The target was a Fic family protein from Bacillaceae.

Target sequence: MQEQINQLFEWYERNKDSLHPIALASHFHFRLVYIHPFADGNGRTARLVMNLILMQHGYPPAIIKAAPEHRLRYYGTLEKASIEGDIEPFVTLVADCVEESLQQYLQGLGIDKQGDDE

Starting minibinder sequence: QYYEILAKEALELEDPEEVVKDTKKLYSKLEEAKKENPEAKDFIIEVMRFLSYVYKEYLERKSQ

Predicted structure:
Amino acid sequence: MQEQINQLFEWYERNKDSLHPIALASHFHFRLVYIHPFADGNGRTARLVMNLILMQHGYPPAIIKAAPEHRLRYYGTLEKASIEGDIEPFVTLVADCVEESLQQYLQGLGIDKQGDDE
Amino acid sequence: QYYEILAKEALELEDPEEVVKDTKKLYSKLEEAKKENPEAKDFIIEVMRFLSYVYKEYLERKSQ
Repeated sequence: MQEQINQLFEWYERNKDSLHPIALASHFHFRLVYIHPFADGNGRTARLVMNLILMQHGYPPAIIKAAPEHRLRYYGTLEKASIEGDIEPFVTLVADCVEESLQQYLQGLGIDKQGDDE
Repeated sequence: QYYEILAKEALELEDPEEVVKDTKKLYSKLEEAKKENPEAKDFIIEVMRFLSYVYKEYLERKSQ
């Protein structure tokens, strides 16, 4: 288990300058949950570090919504990556979440800055 | 700083007690990884600093 964590960070160093930041963050998330190092909280932990990677590269965080259809897509894309070796649906999901966050962030930023600071 | 934004969002979007448990568990794994992976040390330290920041933010909220 510890060796797999070590290998994950080695993988990050090898790929951090060659993968698009969204792909980099998505692969990190998937690899961490695939290692499954903890009894609970692997998804929360993976999302936390994924969003750190995204923000380091100038992207807003990817928010996985709680509604059942969003959770089904999230788990389904991770399962497909695990069983079929096809991570691209998960990468697309993360990209969609980042785009959604960006749109909301831009709207909120405009409102906050225009507010007469109530 | 983006650490502050992420820490606050994590503690608002998720159960703060669970977030803290997760950060402590990951931090322990990273201390060992740092010793064993000198070439990956910089990113490992970066994650450890962020996790420490999340815990510090949690404590500040509890003390208010």

All structures here were modelled, and every effect on binding is a prediction rather than a measurement.

## Variant 1: positions 29 and 50

Together, K to D at position 29 and F to D at position 50 pushed predicted binding sharply downward. In the starting design, the first template, K29 had touched target F38 and hydrogen-bonded through its backbone to target Q2, while F50 lay against target L48 and L52. The variant could not be placed reliably on the target. Charge beside those leucines was plausibly costly, but neither mutation was tested alone.

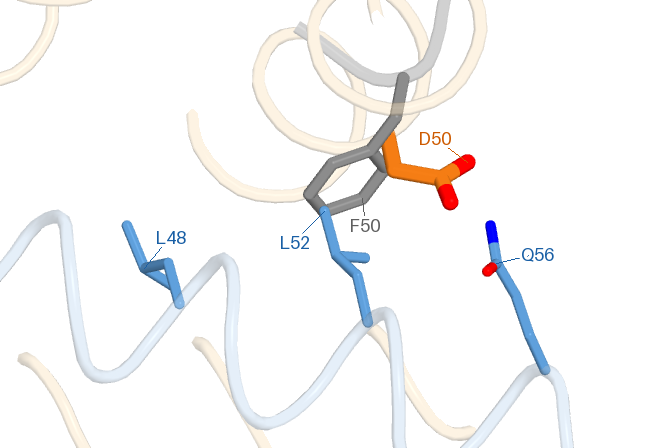
F to D at position 50 near target L48, L52 and Q56, with the old side chain gray, the new one orange and target residues blue. The close-ups each come from a single predicted structure, whose polar contacts are dashed; the text counts only contacts that most of the models share.

## Variant 2: position 18

With E to Y at position 18, the binder was expected to bind about as tightly. E18 had formed a salt bridge with target R44 while sitting near the like-charged target D40. Tyrosine kept contact with R44 but shed both attraction and repulsion, which may have cancelled out. The template stood.

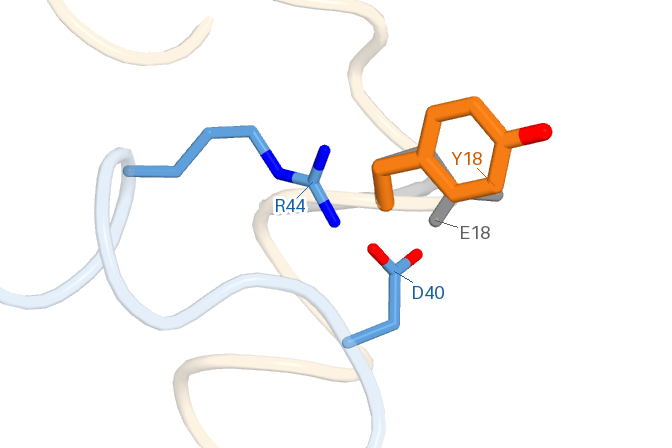
E to Y at position 18, with target D40 and R44.

## Variant 3: positions 26 and 46

Due to L to V at position 26 and E to K at position 46, the modelled interaction was undermined. The shorter valine retained target F38 but no longer reached T45, and lysine gave up the hydrogen bond from E46 to target Q56. Either loss could have mattered, and neither mutation was kept.

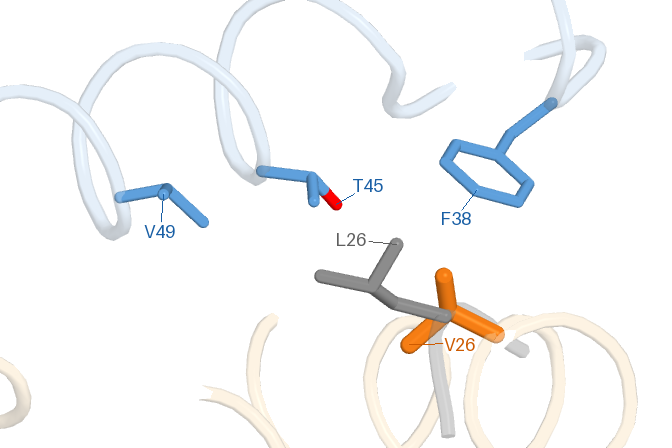
L to V at position 26, with target F38, T45 and V49.

## Variant 4: position 5

As modelled, I to L at position 5 was a non-event for binding. Both of these similarly sized hydrophobic side chains rested against target M55, so their branching seemed unimportant. The template kept isoleucine.

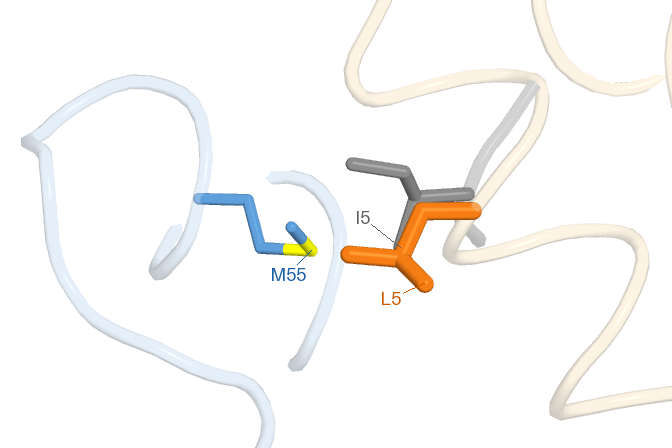
I to L at position 5, with target M55.

## Variant 5: positions 18 and 36

The predicted outcome of E to D at position 18 and E to T at position 36 was essentially no change. D18 still touched target R44 without the salt bridge, again suggesting that this bridge was dispensable. T36 preserved the hydrogen bond to target N6 despite looser packing. Neither was adopted.

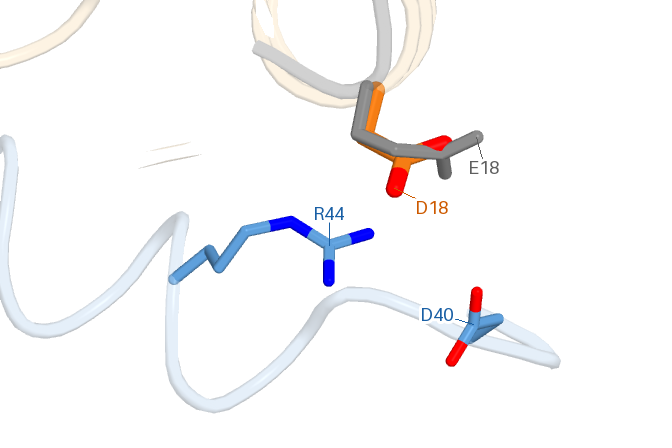
E to D at position 18, with target D40 and R44.

## Variant 6: position 32

For E to M at position 32, computed binding was steady. Methionine lay against target Q2 as glutamate had, suggesting that this contact needed no charge. The template was unchanged.

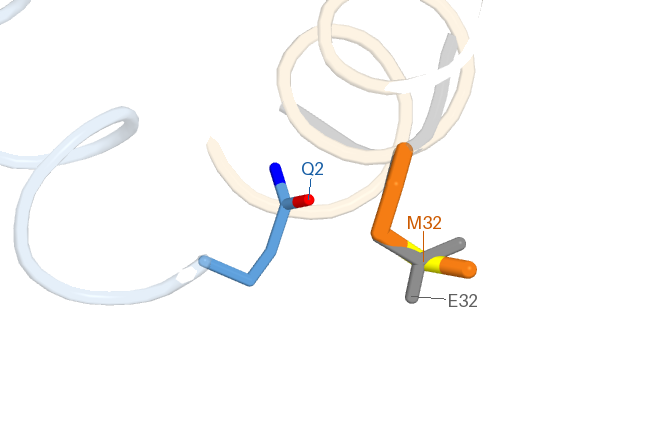
E to M at position 32, with target Q2.

## Variant 7: position 22

D to R at position 22 drove predicted binding downward. D22, on the binder's second helix, had formed a salt bridge with target R44, and arginine put a positive charge there instead, a likely repulsion. Binder E14 picked up a bridge to R44, but E18 lost its own, and binder K25 lost its hydrogen bond to the backbone of target D40. The template kept D22.

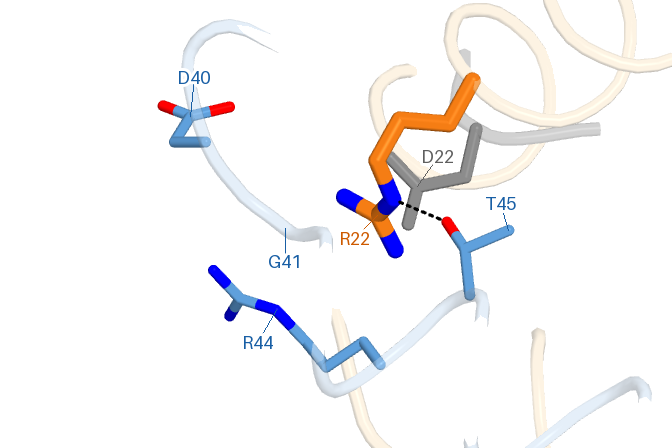
D to R at position 22, with target D40, G41, R44 and T45.

## Variant 8: positions 26 and 33

With L to G at position 26 and A to L at position 33, the binder was expected to bind less tightly. L33 made new contacts with target I5, N6 and F9, but G26 lost target T45 and only grazed F38. Glycine also tends to destabilize helices, so position 26 may have cost more than position 33 supplied. The pair was discarded.

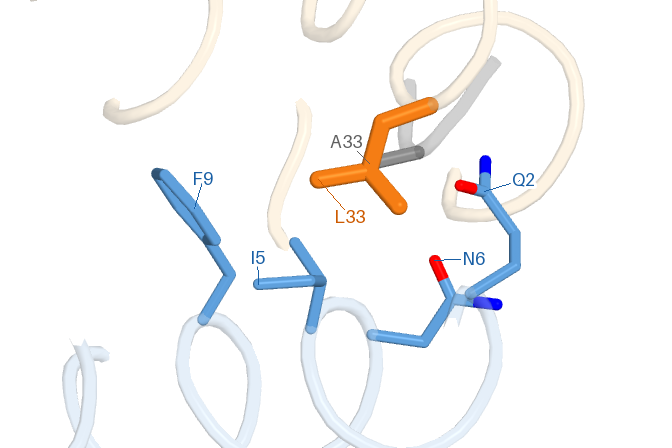
A to L at position 33, with target Q2, I5, N6 and F9.

## Variant 9: position 22

D to N at position 22 weakened the modelled interaction. Asparagine touched target F38 and hydrogen-bonded to the backbone of target D40 and G41, but the R44 salt bridge disappeared, as did binder K25's bond to D40. Because the two side chains are similar in size, charge seemed the important difference. The template stood.

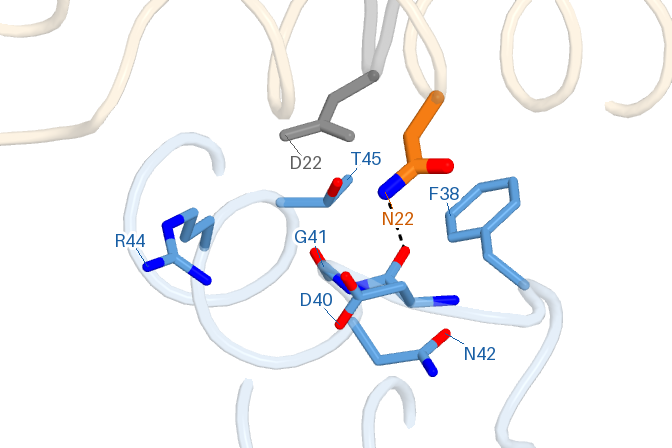
D to N at position 22, with target F38, D40, G41 and R44.

## Variant 10: position 50

In the prediction, F to W at position 50 was a loss for binding. Tryptophan met target L48 and L52 just as phenylalanine had, so the contacts did not explain the result, although the larger ring may have fitted awkwardly. F50 was retained.

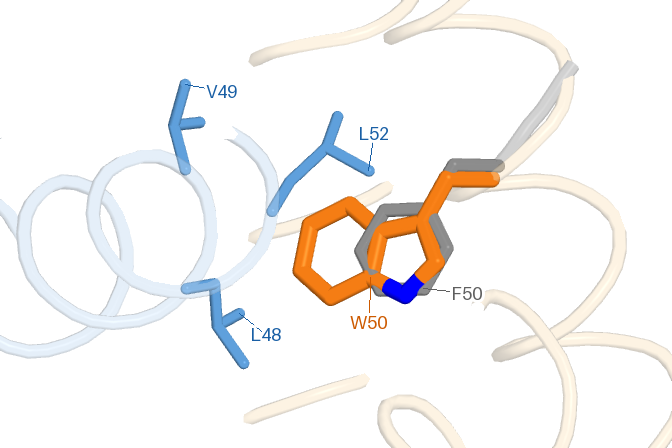
F to W at position 50, with target L48, V49 and L52.

## Variant 11: positions 22 and 39

The computed outcome of D to I at position 22 and E to D at position 39 was poorer engagement of the target. I22 nestled against target G41, R44 and T45 but could form no salt bridge, while residue 39 only brushed target E13 before and after. Position 22 was therefore the likelier cause, and the template stood.

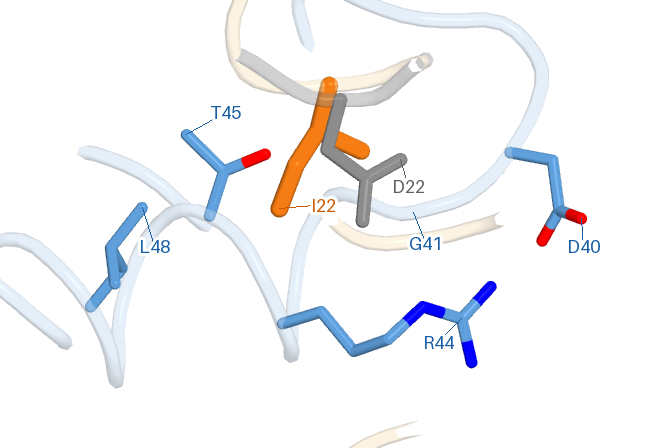
D to I at position 22, with target G41, R44 and T45.

## Variant 12: positions 26 and 32

For L to M at position 26 and E to L at position 32, predicted binding was higher. The long, flexible methionine kept target F38 and T45 and also reached F9, while L32 maintained contact with target Q2. That extra reach offered a plausible explanation, though neither mutation was isolated. Both entered the new template.

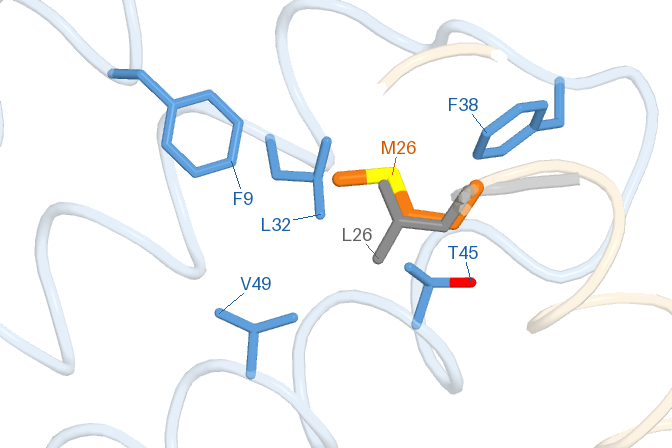
L to M at position 26, with target F9, F38 and T45.

## Variant 13: position 47

V to W at position 47 pushed predicted binding upward. From the third helix, valine had touched target V49 and L52; tryptophan kept both and extended to F9, F28 and L32, apparently filling a hydrophobic pocket. Binder A33 and N37 also gained contact with target F9, although M26 lost it. This variant became the template.

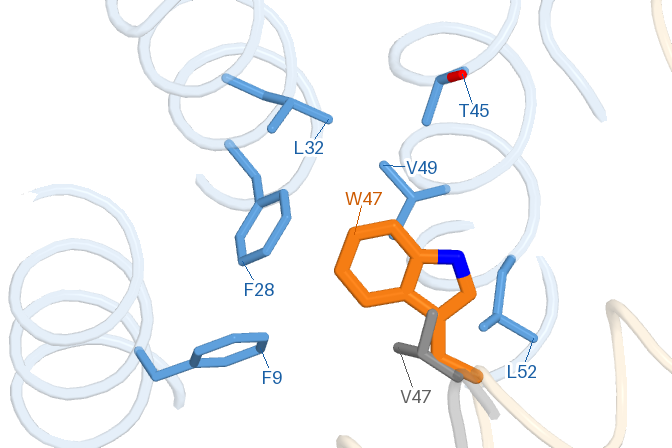
V to W at position 47, with target F9, F28, L32, V49 and L52.

## Variant 14: position 14

With E to D at position 14, the binder was expected to hold on about as tightly. The shortened loop residue still touched target R44 but lost its salt bridge to target R47, which apparently contributed little. The template kept E14.

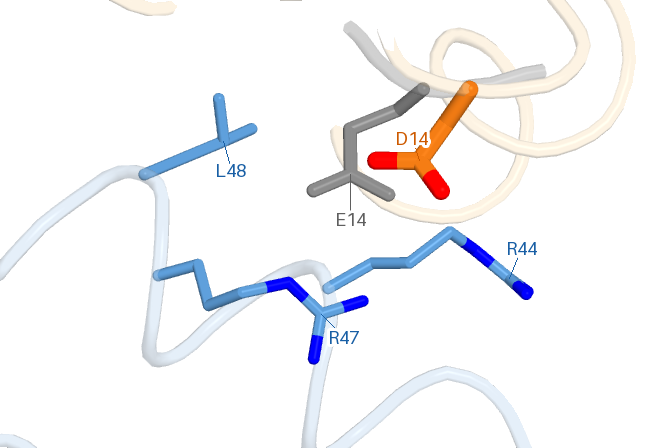
E to D at position 14, with target R44 and R47.

## Variant 15: position 22

Due to D to N at position 22, now in the updated template, the modelled interaction was undermined. A hydrogen bond to target R44 replaced the salt bridge. As in variant 7, binder E14 gained a bridge to R44 while E18 lost one, and K25 let go of target D40. Aspartate seemed to organize this polar network, and it stayed.

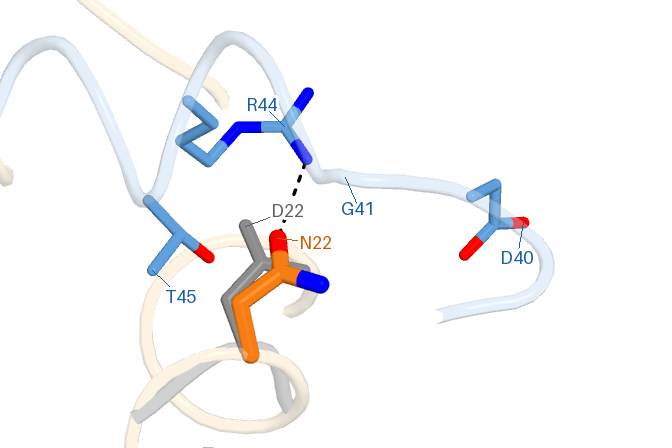
D to N at position 22, with target D40, G41 and R44.

## Variant 16: position 43

By the prediction, F to L at position 43 was a large loss for binding. Leucine retained target F9, Y12 and F28 but no longer reached I53, and binder N37 lost contact with F9. Such a cost for a modest change in contacts suggested that this aromatic cluster needed the full, flat ring. F43 remained.

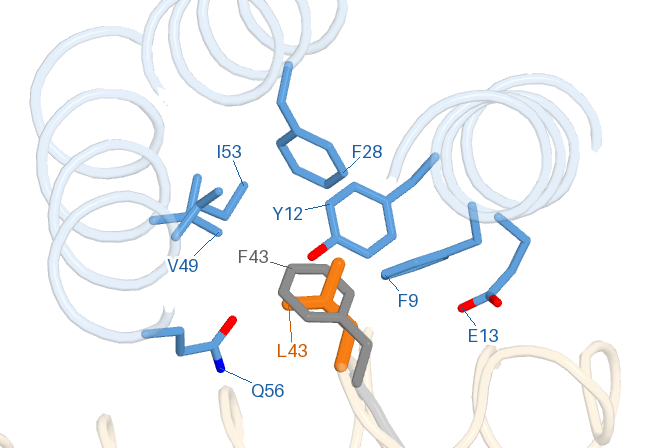
F to L at position 43, with target F9, Y12, F28 and I53.

## Variant 17: positions 25 and 37

The predicted outcome of K to W at position 25 and N to I at position 37 was a severe loss. Both kept their packing, W25 against target F38 and I37 against target N6 and F9, but their respective hydrogen bonds to the D40 backbone and N6 vanished. Binder W47 also lost target L32. The mutations' shares could not be separated, and neither was kept.

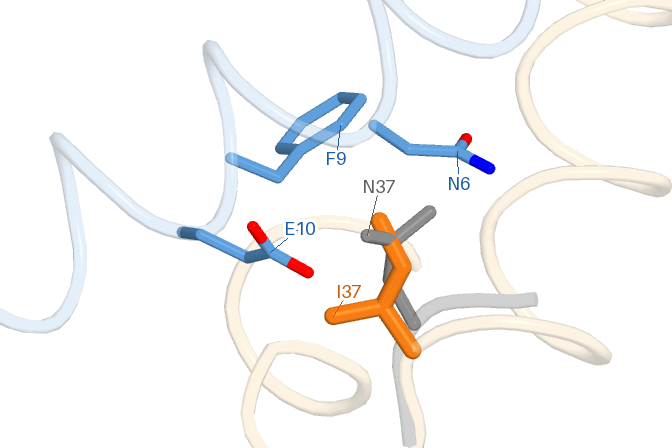
N to I at position 37, with target N6, F9 and E10.

## Variant 18: position 50

For F to M at position 50, expected binding was steady. Methionine covered target L48 and L52 as phenylalanine had. Alongside the aspartate and tryptophan variants, this suggested a need for moderate hydrophobic bulk rather than a ring. The template kept F50.

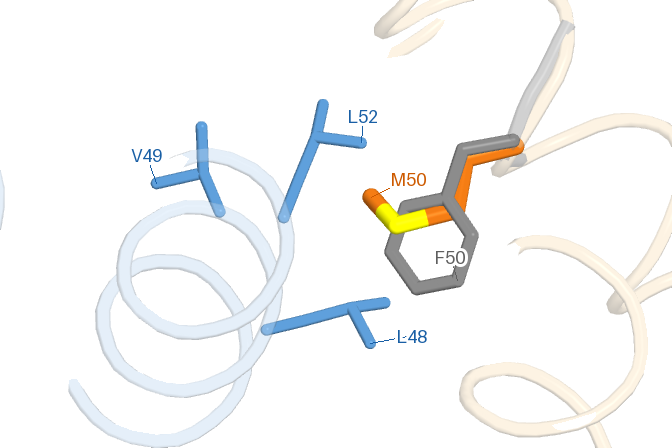
F to M at position 50, with target L48, V49 and L52.

## What the target favored

The best design was variant 13, carrying M26, L32 and W47. It was predicted to bind far better than the starting design, with a confidently modelled interface.

Final sequence: QYYEILAKEALELEDPEEVVKDTKKMYSKLELAKKENPEAKDFIIEWMRFLSYVYKEYLERKSQ

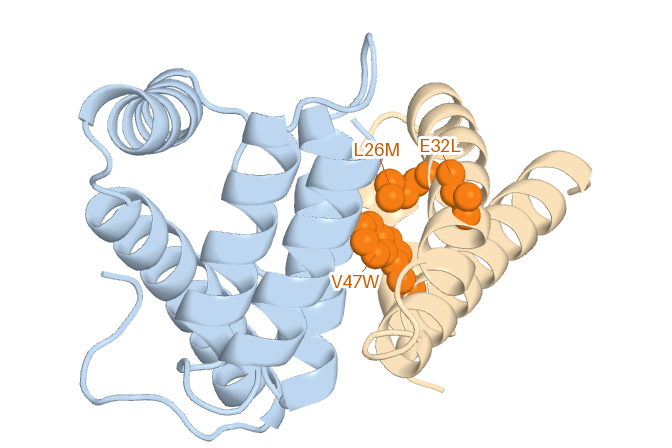
The whole final complex, with the target pale blue, the binder pale orange and side chains that differ from the start as orange spheres.

The predictions favored large aromatics on the binder's third helix: phenylalanine at 43 against target F9, Y12, F28 and I53, and tryptophan at 47 against target F9, F28, L32, V49 and L52. Position 50 suited phenylalanine or methionine over target L48 and L52. Position 26 appeared to need a long hydrophobic side chain reaching target F38 and T45, though it was only ever changed alongside another position.

Among the binder's polar residues, the predictions favored aspartate at 22 facing target R44, and preserving K25 and N37, at least as a pair, with their hydrogen bonds to target D40 and N6. Binder positions 5, 14, 18, 32 and 36 tolerated the substitutions tried. The changes to avoid, by these predictions, were removing or reversing the charge at 22, shrinking 43, enlarging 50 and, less certainly, shortening 26 or placing a charge at 50.